A site that mixes greasy side chains with charged ones poses a chemical problem: a binder must cover the hydrocarbon without stranding a charge away from water. The site here, formed largely by helices and a strand, belonged to a type II toxin-antitoxin system RelE/ParE family toxin from Bacteroidota.

The target sequence was: MKREIRLSKRAMQKLDSLLVYLEEEWSTKVKYEFVQKLDKSLKQIQKLPDSFPESEKIRGLRKCVVTKQTTVFYRYSEATIDVVTIFDNRKNPKSLKKETKE

The starting binder, a nanobody, was: QVQLVETGGGLVQAGGSLRLSCAASGNILDFDIMGWYRQAPGKQRELVAAITAAGWVVYADSVQGRFTISRDNAKNAVYLQMNSLTPEDTAVYFCNARLREGRRGRGPKNYWGQGTQVTVSS

Backbone model:
Amino acid sequence: MKREIRLSKRAMQKLDSLLVYLEEEWSTKVKYEFVQKLDKSLKQIQKLPDSFPESEKIRGLRKCVVTKQTTVFYRYSEATIDVVTIFDNRKNPKSLKKETKE
Amino acid sequence: QVQLVETGGGLVQAGGSLRLSCAASGNILDFDIMGWYRQAPGKQRELVAAITAAGWVVYADSVQGRFTISRDNAKNAVYLQMNSLTPEDTAVYFCNARLREGRRGRGPKNYWGQGTQVTVSS
Repeated sequence: MKREIRLSKRAMQKLDSLLVYLEEEWSTKVKYEFVQKLDKSLKQIQKLPDSFPESEKIRGLRKCVVTKQTTVFYRYSEATIDVVTIFDNRKNPKSLKKETKE
Repeated sequence: QVQLVETGGGLVQAGGSLRLSCAASGNILDFDIMGWYRQAPGKQRELVAAITAAGWVVYADSVQGRFTISRDNAKNAVYLQMNSLTPEDTAVYFCNARLREGRRGRGPKNYWGQGTQVTVSS
């Protein structure tokens, strides 16, 4: 049985912001290439969810490096792959400050 | 140019089900994310469910397990199956789609439907 890929609300918000950033600051082509790489990584997680290292800081959370800039943090069950968050280091620091409310 | 058309809203008894449909009309473009938002009277619009072109889903906590989002990329359509409805689900439901190619000197383009009323009676 194939596990369903579910994103948390936080992960979806981060994905949406990243796709906006990639299209606005780079191109539609770069955005699509990123989506393809993310899809491949999530399919690898579906096949072998135990094959990626555990997070050093958060127990029970695994990480998968998608690109040099983007890492997916997830956990899984018998039925689902739960993407907890997506980290990307390309975001504008000013935009990040607004999201975190100083 | 692109318009989103919602169907499937209506009045239903608590515990019942409804299926919402939303399809893009006009020149069809691939969308990165399609989804459903809802707004009850006196409340802010909130996310209900969203789905990417690759089929990755997200649900609001209040609907998880009861609602199922699905998508047909060939038809540029998104569907929301709503089961086990309660009066708290009463709202106007809006379809949303993000245009993959929609930025020419501006931010990303989000398209919204006109909304369809869902009313759940006790």

Residues were numbered sequentially along each chain, not by an antibody scheme. All structures and changes in binding were computed, and none was confirmed by measurement. Each candidate carried mutations in the binder and was compared with the reference, the best design up to that point.

Mutating glycine 105 to leucine, in the CDR3 loop, was predicted to disfavor binding strongly. Gly105 had no steady partner, and the candidate could not be placed reliably on the target. Contacts did not explain this, though the loop may have needed glycine's flexibility.

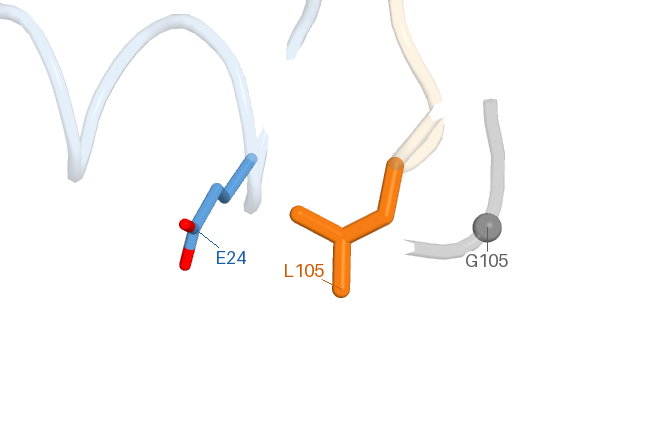
Glycine 105 to leucine, overlaid on the reference pose near target Glu24, with the old side chain gray, the new one orange and target residues blue. Dashes in these pictures mark polar contacts in a single prediction; the text counts only contacts that most of the models share.

Changing proline 108 to alanine, also in CDR3, rendered the binder less sticky in the model. The proline ring had rested against target Val20, whereas alanine made no lasting contact. A small hydrophobic patch was lost, perhaps along with some loop rigidity.

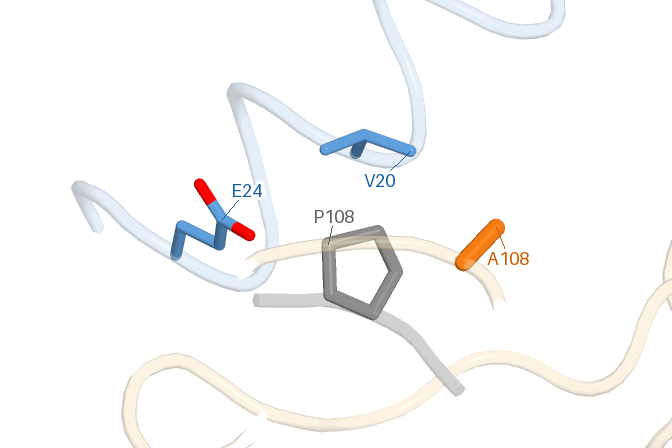
Proline 108 to alanine, with target Val20 and Glu24.

Grafting valine 57 to asparagine and glycine 102 to asparagine onto the reference greatly loosened its predicted grip. In CDR2, Val57 had lain against target Glu4 and Arg6 and paired its backbone with Leu7, while Gly102 in CDR3 only grazed target Glu23. No dependable complex emerged, and either mutation could have been responsible.

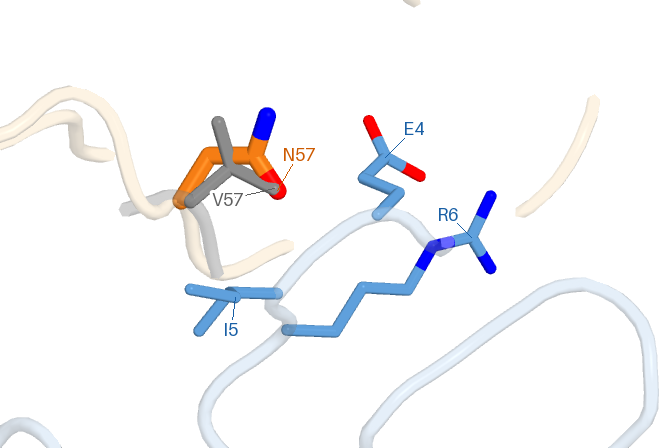
Valine 57 to asparagine, overlaid on the reference pose, with target Glu4, Ile5 and Arg6.

Aspartate 32 to valine in CDR1, with glycine 107 to alanine in CDR3, strongly disfavored computed binding. Asp32 had formed a salt bridge with target Lys31, and Gly107 had brushed target Glu24. Valine cannot pair with a charge, but the pose was uncertain and the two effects could not be separated.

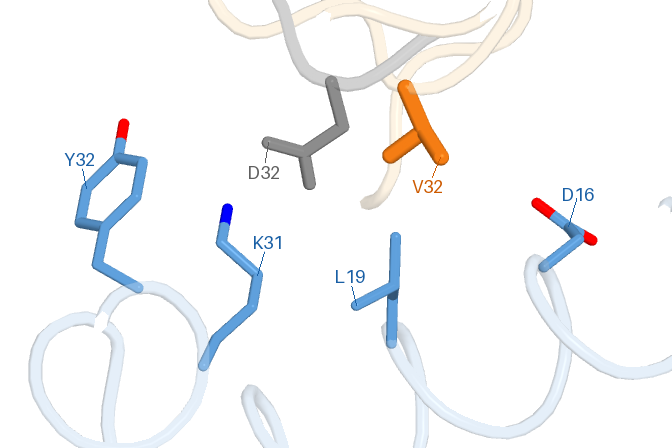
Aspartate 32 to valine, with target Asp16, Leu19, Lys31 and Tyr32.

Aspartate 32 to glycine, on its own, made the binder less sticky by prediction. Again no reliable pose was found. Removing the carboxylate without adding bulk suggested that the charge pair with target Lys31 mattered.

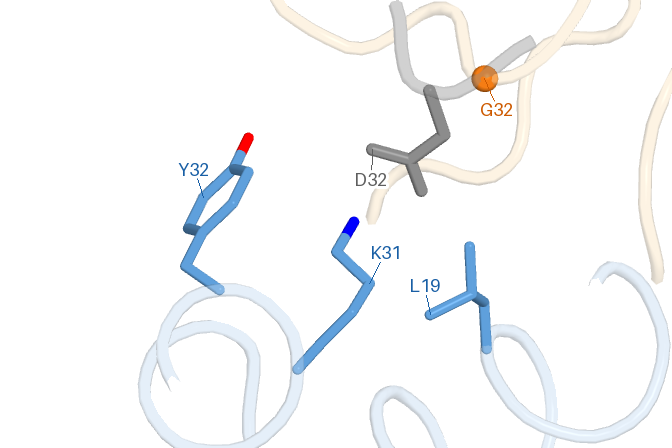
Aspartate 32 to glycine, with target Leu19, Lys31 and Tyr32.

Introducing valine 58 to leucine in CDR2 loosened the modelled grip. Valine had nestled among target Leu7, Lys9 and Met12, and with leucine the placement became uncertain. Both are hydrophobic, so shape was the likelier cause: valine is shorter, and its branching near the backbone suits a strand.

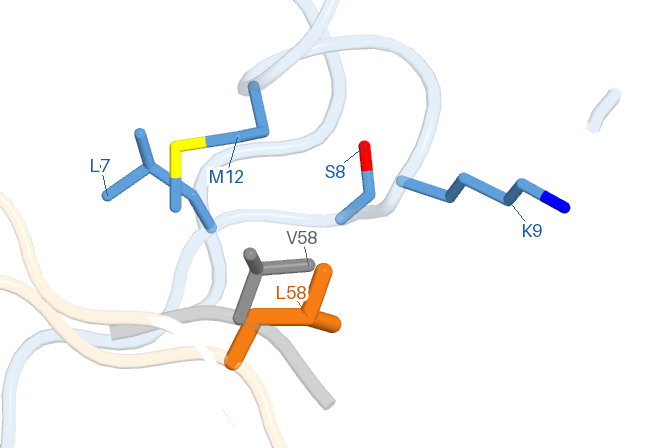
Valine 58 to leucine, with target Leu7, Ser8, Lys9 and Met12.

Glycine 107 to lysine was predicted to disfavor binding. Like glycine, lysine only skimmed target Glu24. An opposite charge nearby was thus not enough to produce a salt bridge, and the side chain may have constrained the loop.

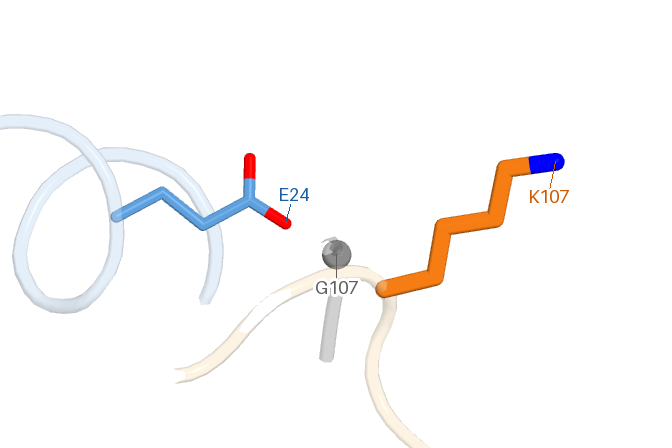
Glycine 107 to lysine, with target Glu24.

Aspartate 32 to leucine left the binder less sticky in the calculation. Leucine settled against target Leu19, but the salt bridge to Lys31 was gone. The hydrophobic contact apparently did not repay the lost charge pair.

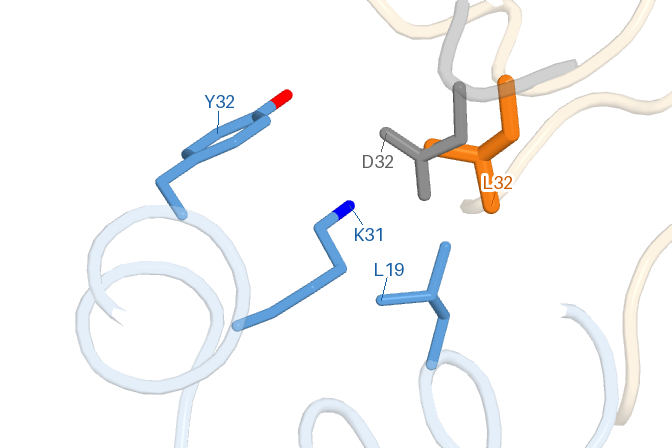
Aspartate 32 to leucine, with target Leu19, Lys31 and Tyr32.

Grafting alanine 54 to lysine into CDR2 improved the predicted grip. Alanine had scarcely reached target Asp39. Lysine lay along the target's Val35 and Asp39, hydrogen-bonded to Gln36 and formed a salt bridge with Asp39. Its hydrocarbon stem and charged tip each found a suitable partner, and this candidate became the reference.

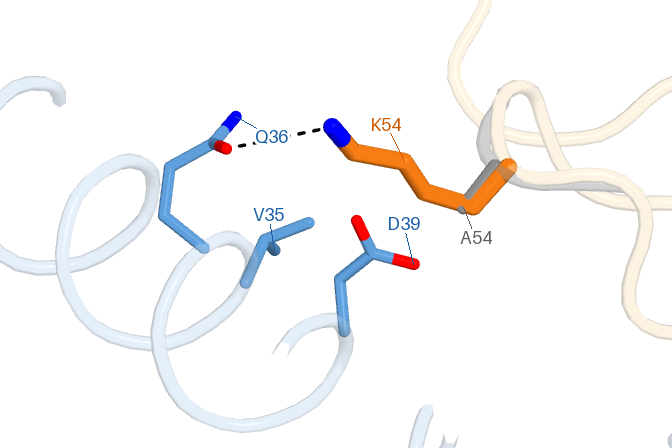
Alanine 54 to lysine, with target Val35, Gln36 and Asp39.

Tryptophan 56 to glycine in CDR2, with arginine 104 to leucine in CDR3, strongly disfavored modelled binding and left no trustworthy pose. Trp56 had sat among target Ile5, Leu7, Leu15, Leu38, Asp39 and Leu42, while Arg104 had no steady partner. Emptying that largely hydrophobic pocket was the plausible cause, although neither mutation was tested alone.

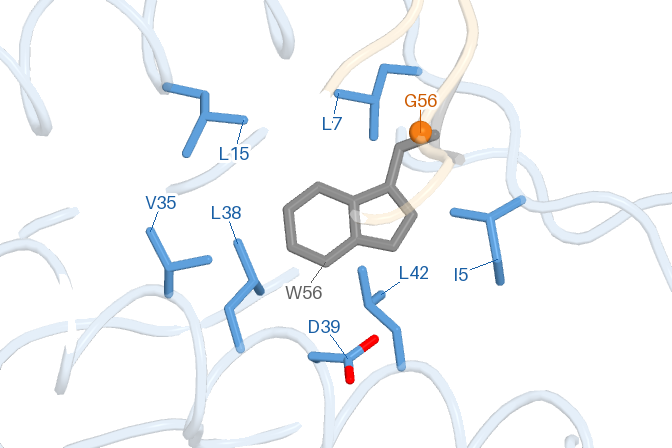
Tryptophan 56 to glycine, overlaid on the reference pose, with target Ile5, Leu7, Leu15, Val35, Leu38, Asp39 and Leu42.

Isoleucine 33 to leucine in CDR1, with arginine 103 to glycine in CDR3, rendered the binder stickier by prediction. In the reference, Ile33 lightly touched target Met12 and Asp16, and leucine kept only the touch on Met12. Arg103 had no stable contact, whereas glycine grazed target Glu23. These faint changes neither explained the gain nor assigned it, and both mutations were carried forward.

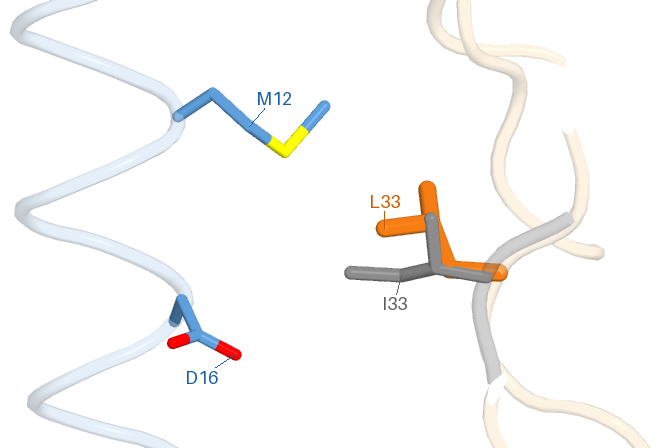
Isoleucine 33 to leucine, with target Met12 and Asp16.

Reverting lysine 54 to alanine greatly loosened the computed grip. The contacts with target Val35, Gln36 and Asp39 vanished, and a contact gained between binder Thr52 and target Met12 did not compensate. This reversal supported the value of the lysine, which was retained.

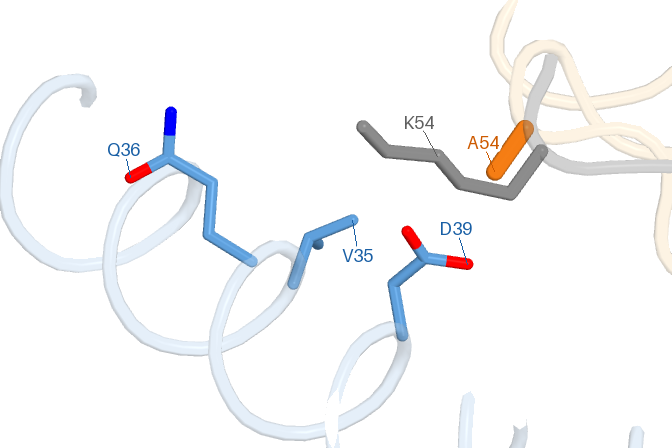
Lysine 54 to alanine, with target Val35, Gln36 and Asp39.

Arginine 100 to methionine in CDR3 was predicted to favor binding. Arginine had by then made only glancing contact with target Lys31, a like charge. Methionine instead lay against target Asp16, Leu19 and Val20. A flexible, uncharged chain probably suited this partly greasy helix face better, and the candidate became the reference.

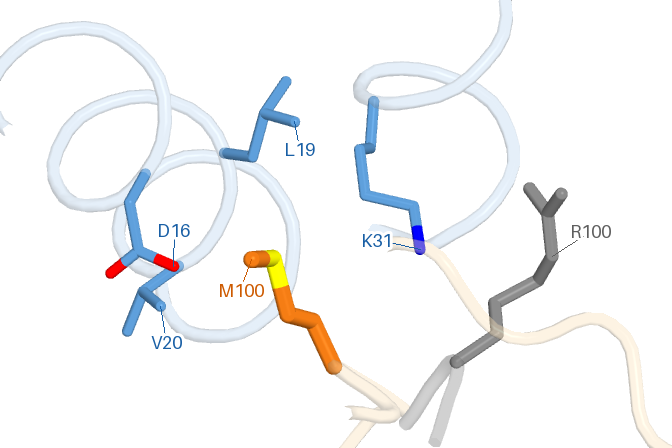
Arginine 100 to methionine, with the earlier binder overlaid on the new pose and target Asp16, Leu19, Val20 and Lys31 drawn.

Valine 57 to threonine, with glycine 102 to isoleucine, made the binder much less sticky in the model. Threonine kept the backbone pairing with target Ile5 and Leu7, but traded valine's packing against Glu4 and Arg6 for hydrogen bonds to Glu4 and the Ile5 backbone. Ile102 lost the backbone hydrogen bond that glycine now made to target Glu23. Either loss might have outweighed the added bonds.

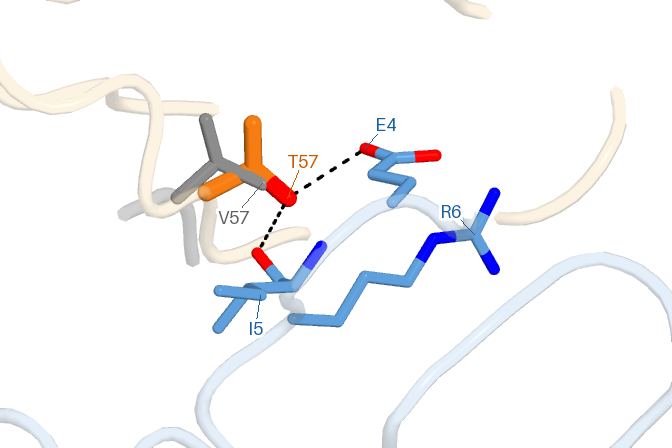
Valine 57 to threonine, with target Glu4, Ile5 and Arg6.

Grafting glutamate 101 to aspartate and glycine 107 to phenylalanine into CDR3 loosened the predicted grip. Position 101 exchanged a faint touch on target Glu23 for contact with Tyr32. Gly107 had been hydrogen-bonded through its backbone to target Glu24, which phenylalanine merely brushed. That loss was a possible cause, though not an isolated one.

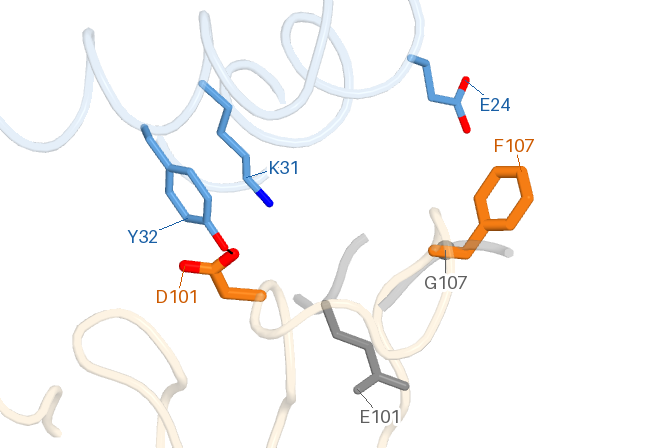
Glutamate 101 to aspartate and glycine 107 to phenylalanine, with the earlier binder overlaid on the new pose and target Glu24, Lys31 and Tyr32 drawn.

Arginine 104 to tryptophan disfavored computed binding. Neither side chain held steadily to the target, yet the backbone bond from binder Gly107 to target Glu24 disappeared. The bulky ring may have acted indirectly, by reshaping CDR3.

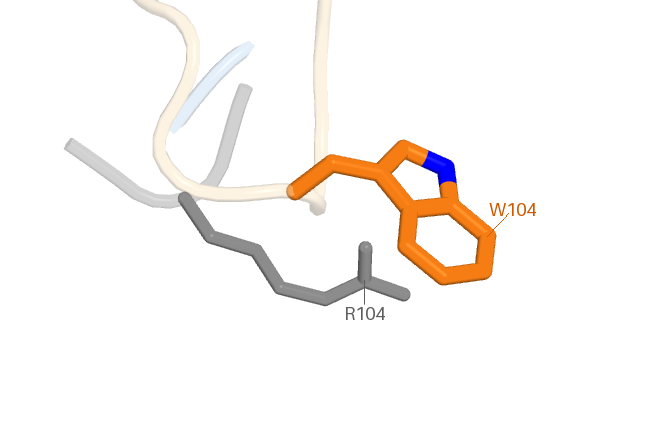
Arginine 104 to tryptophan, with no target residue close enough to be drawn.

Aspartate 32 to leucine, with glycine 107 to serine, rendered the binder less sticky by prediction. Leucine gave up the salt bridge to target Lys31 and this time found no steady partner. Serine replaced the backbone bond to target Glu24 with a passing touch. Both losses could have contributed.

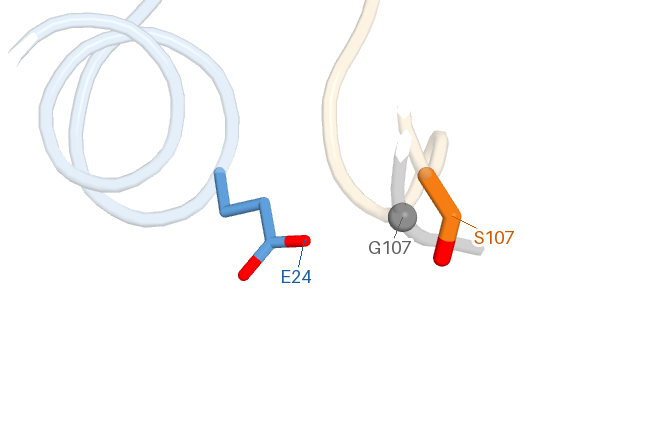
Glycine 107 to serine, with target Glu24.

Introducing arginine 98 to isoleucine in CDR3 greatly loosened the modelled grip. Arg98 had formed a salt bridge with target Asp16, and the candidate had no dependable pose. A short, neutral side chain presumably left that carboxylate without a partner.

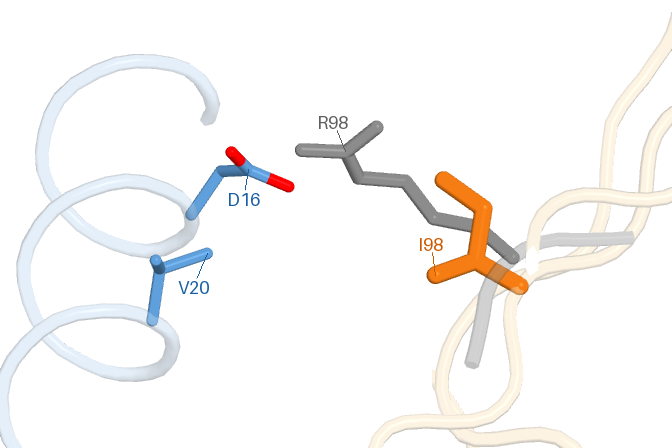
Arginine 98 to isoleucine, overlaid on the reference pose, with target Asp16 and Val20.

The best design combined isoleucine 33 to leucine, alanine 54 to lysine, arginine 100 to methionine and arginine 103 to glycine. It was predicted to bind far better than the starting nanobody, with a confidently modelled interface.

Its sequence was: QVQLVETGGGLVQAGGSLRLSCAASGNILDFDLMGWYRQAPGKQRELVAAITAKGWVVYADSVQGRFTISRDNAKNAVYLQMNSLTPEDTAVYFCNARLMEGGRGRGPKNYWGQGTQVTVSS

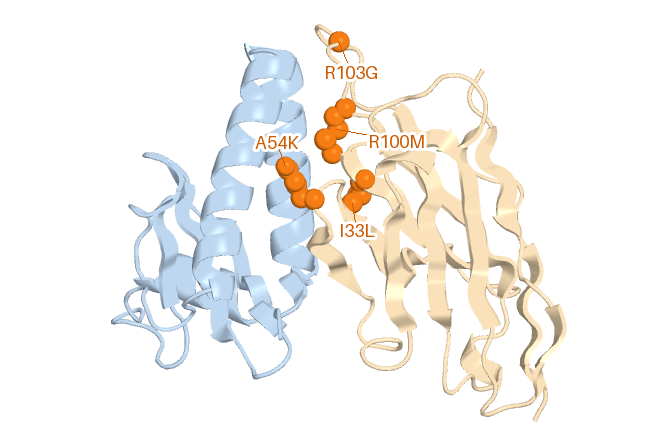
The final complex, with the target pale blue, the binder pale orange and the side chains that differ from the start as orange spheres.

The predictions favored a binder with hydrophobic anchors and well-placed charges. In CDR2, the large ring of Trp56 filled the target's leucine-rich pocket, Val57 paired with the target strand, and compact Val58 fitted beside target Leu7 and Met12. The binder's Leu33 and Thr52 also covered target Met12, and its Tyr59 and Gln64 met target Arg6. In CDR3, uncharged Met100 and Pro108 covered the helix face around target Val20. The favored charge pairs joined binder Asp32 to target Lys31, binder Lys54 to target Asp39, and binder Arg98 to target Asp16.

The predictions also favored glycine at binder positions 102 and 107, whose backbones bonded to target Glu23 and Glu24, although only position 107 was mutated alone. They weighed against neutralizing the paired charges, lengthening Val58, trimming Pro108 or placing bulky hydrophobic residues at 104 and 105. On evidence from double mutants only, they also discouraged shrinking Trp56 or making position 57 polar.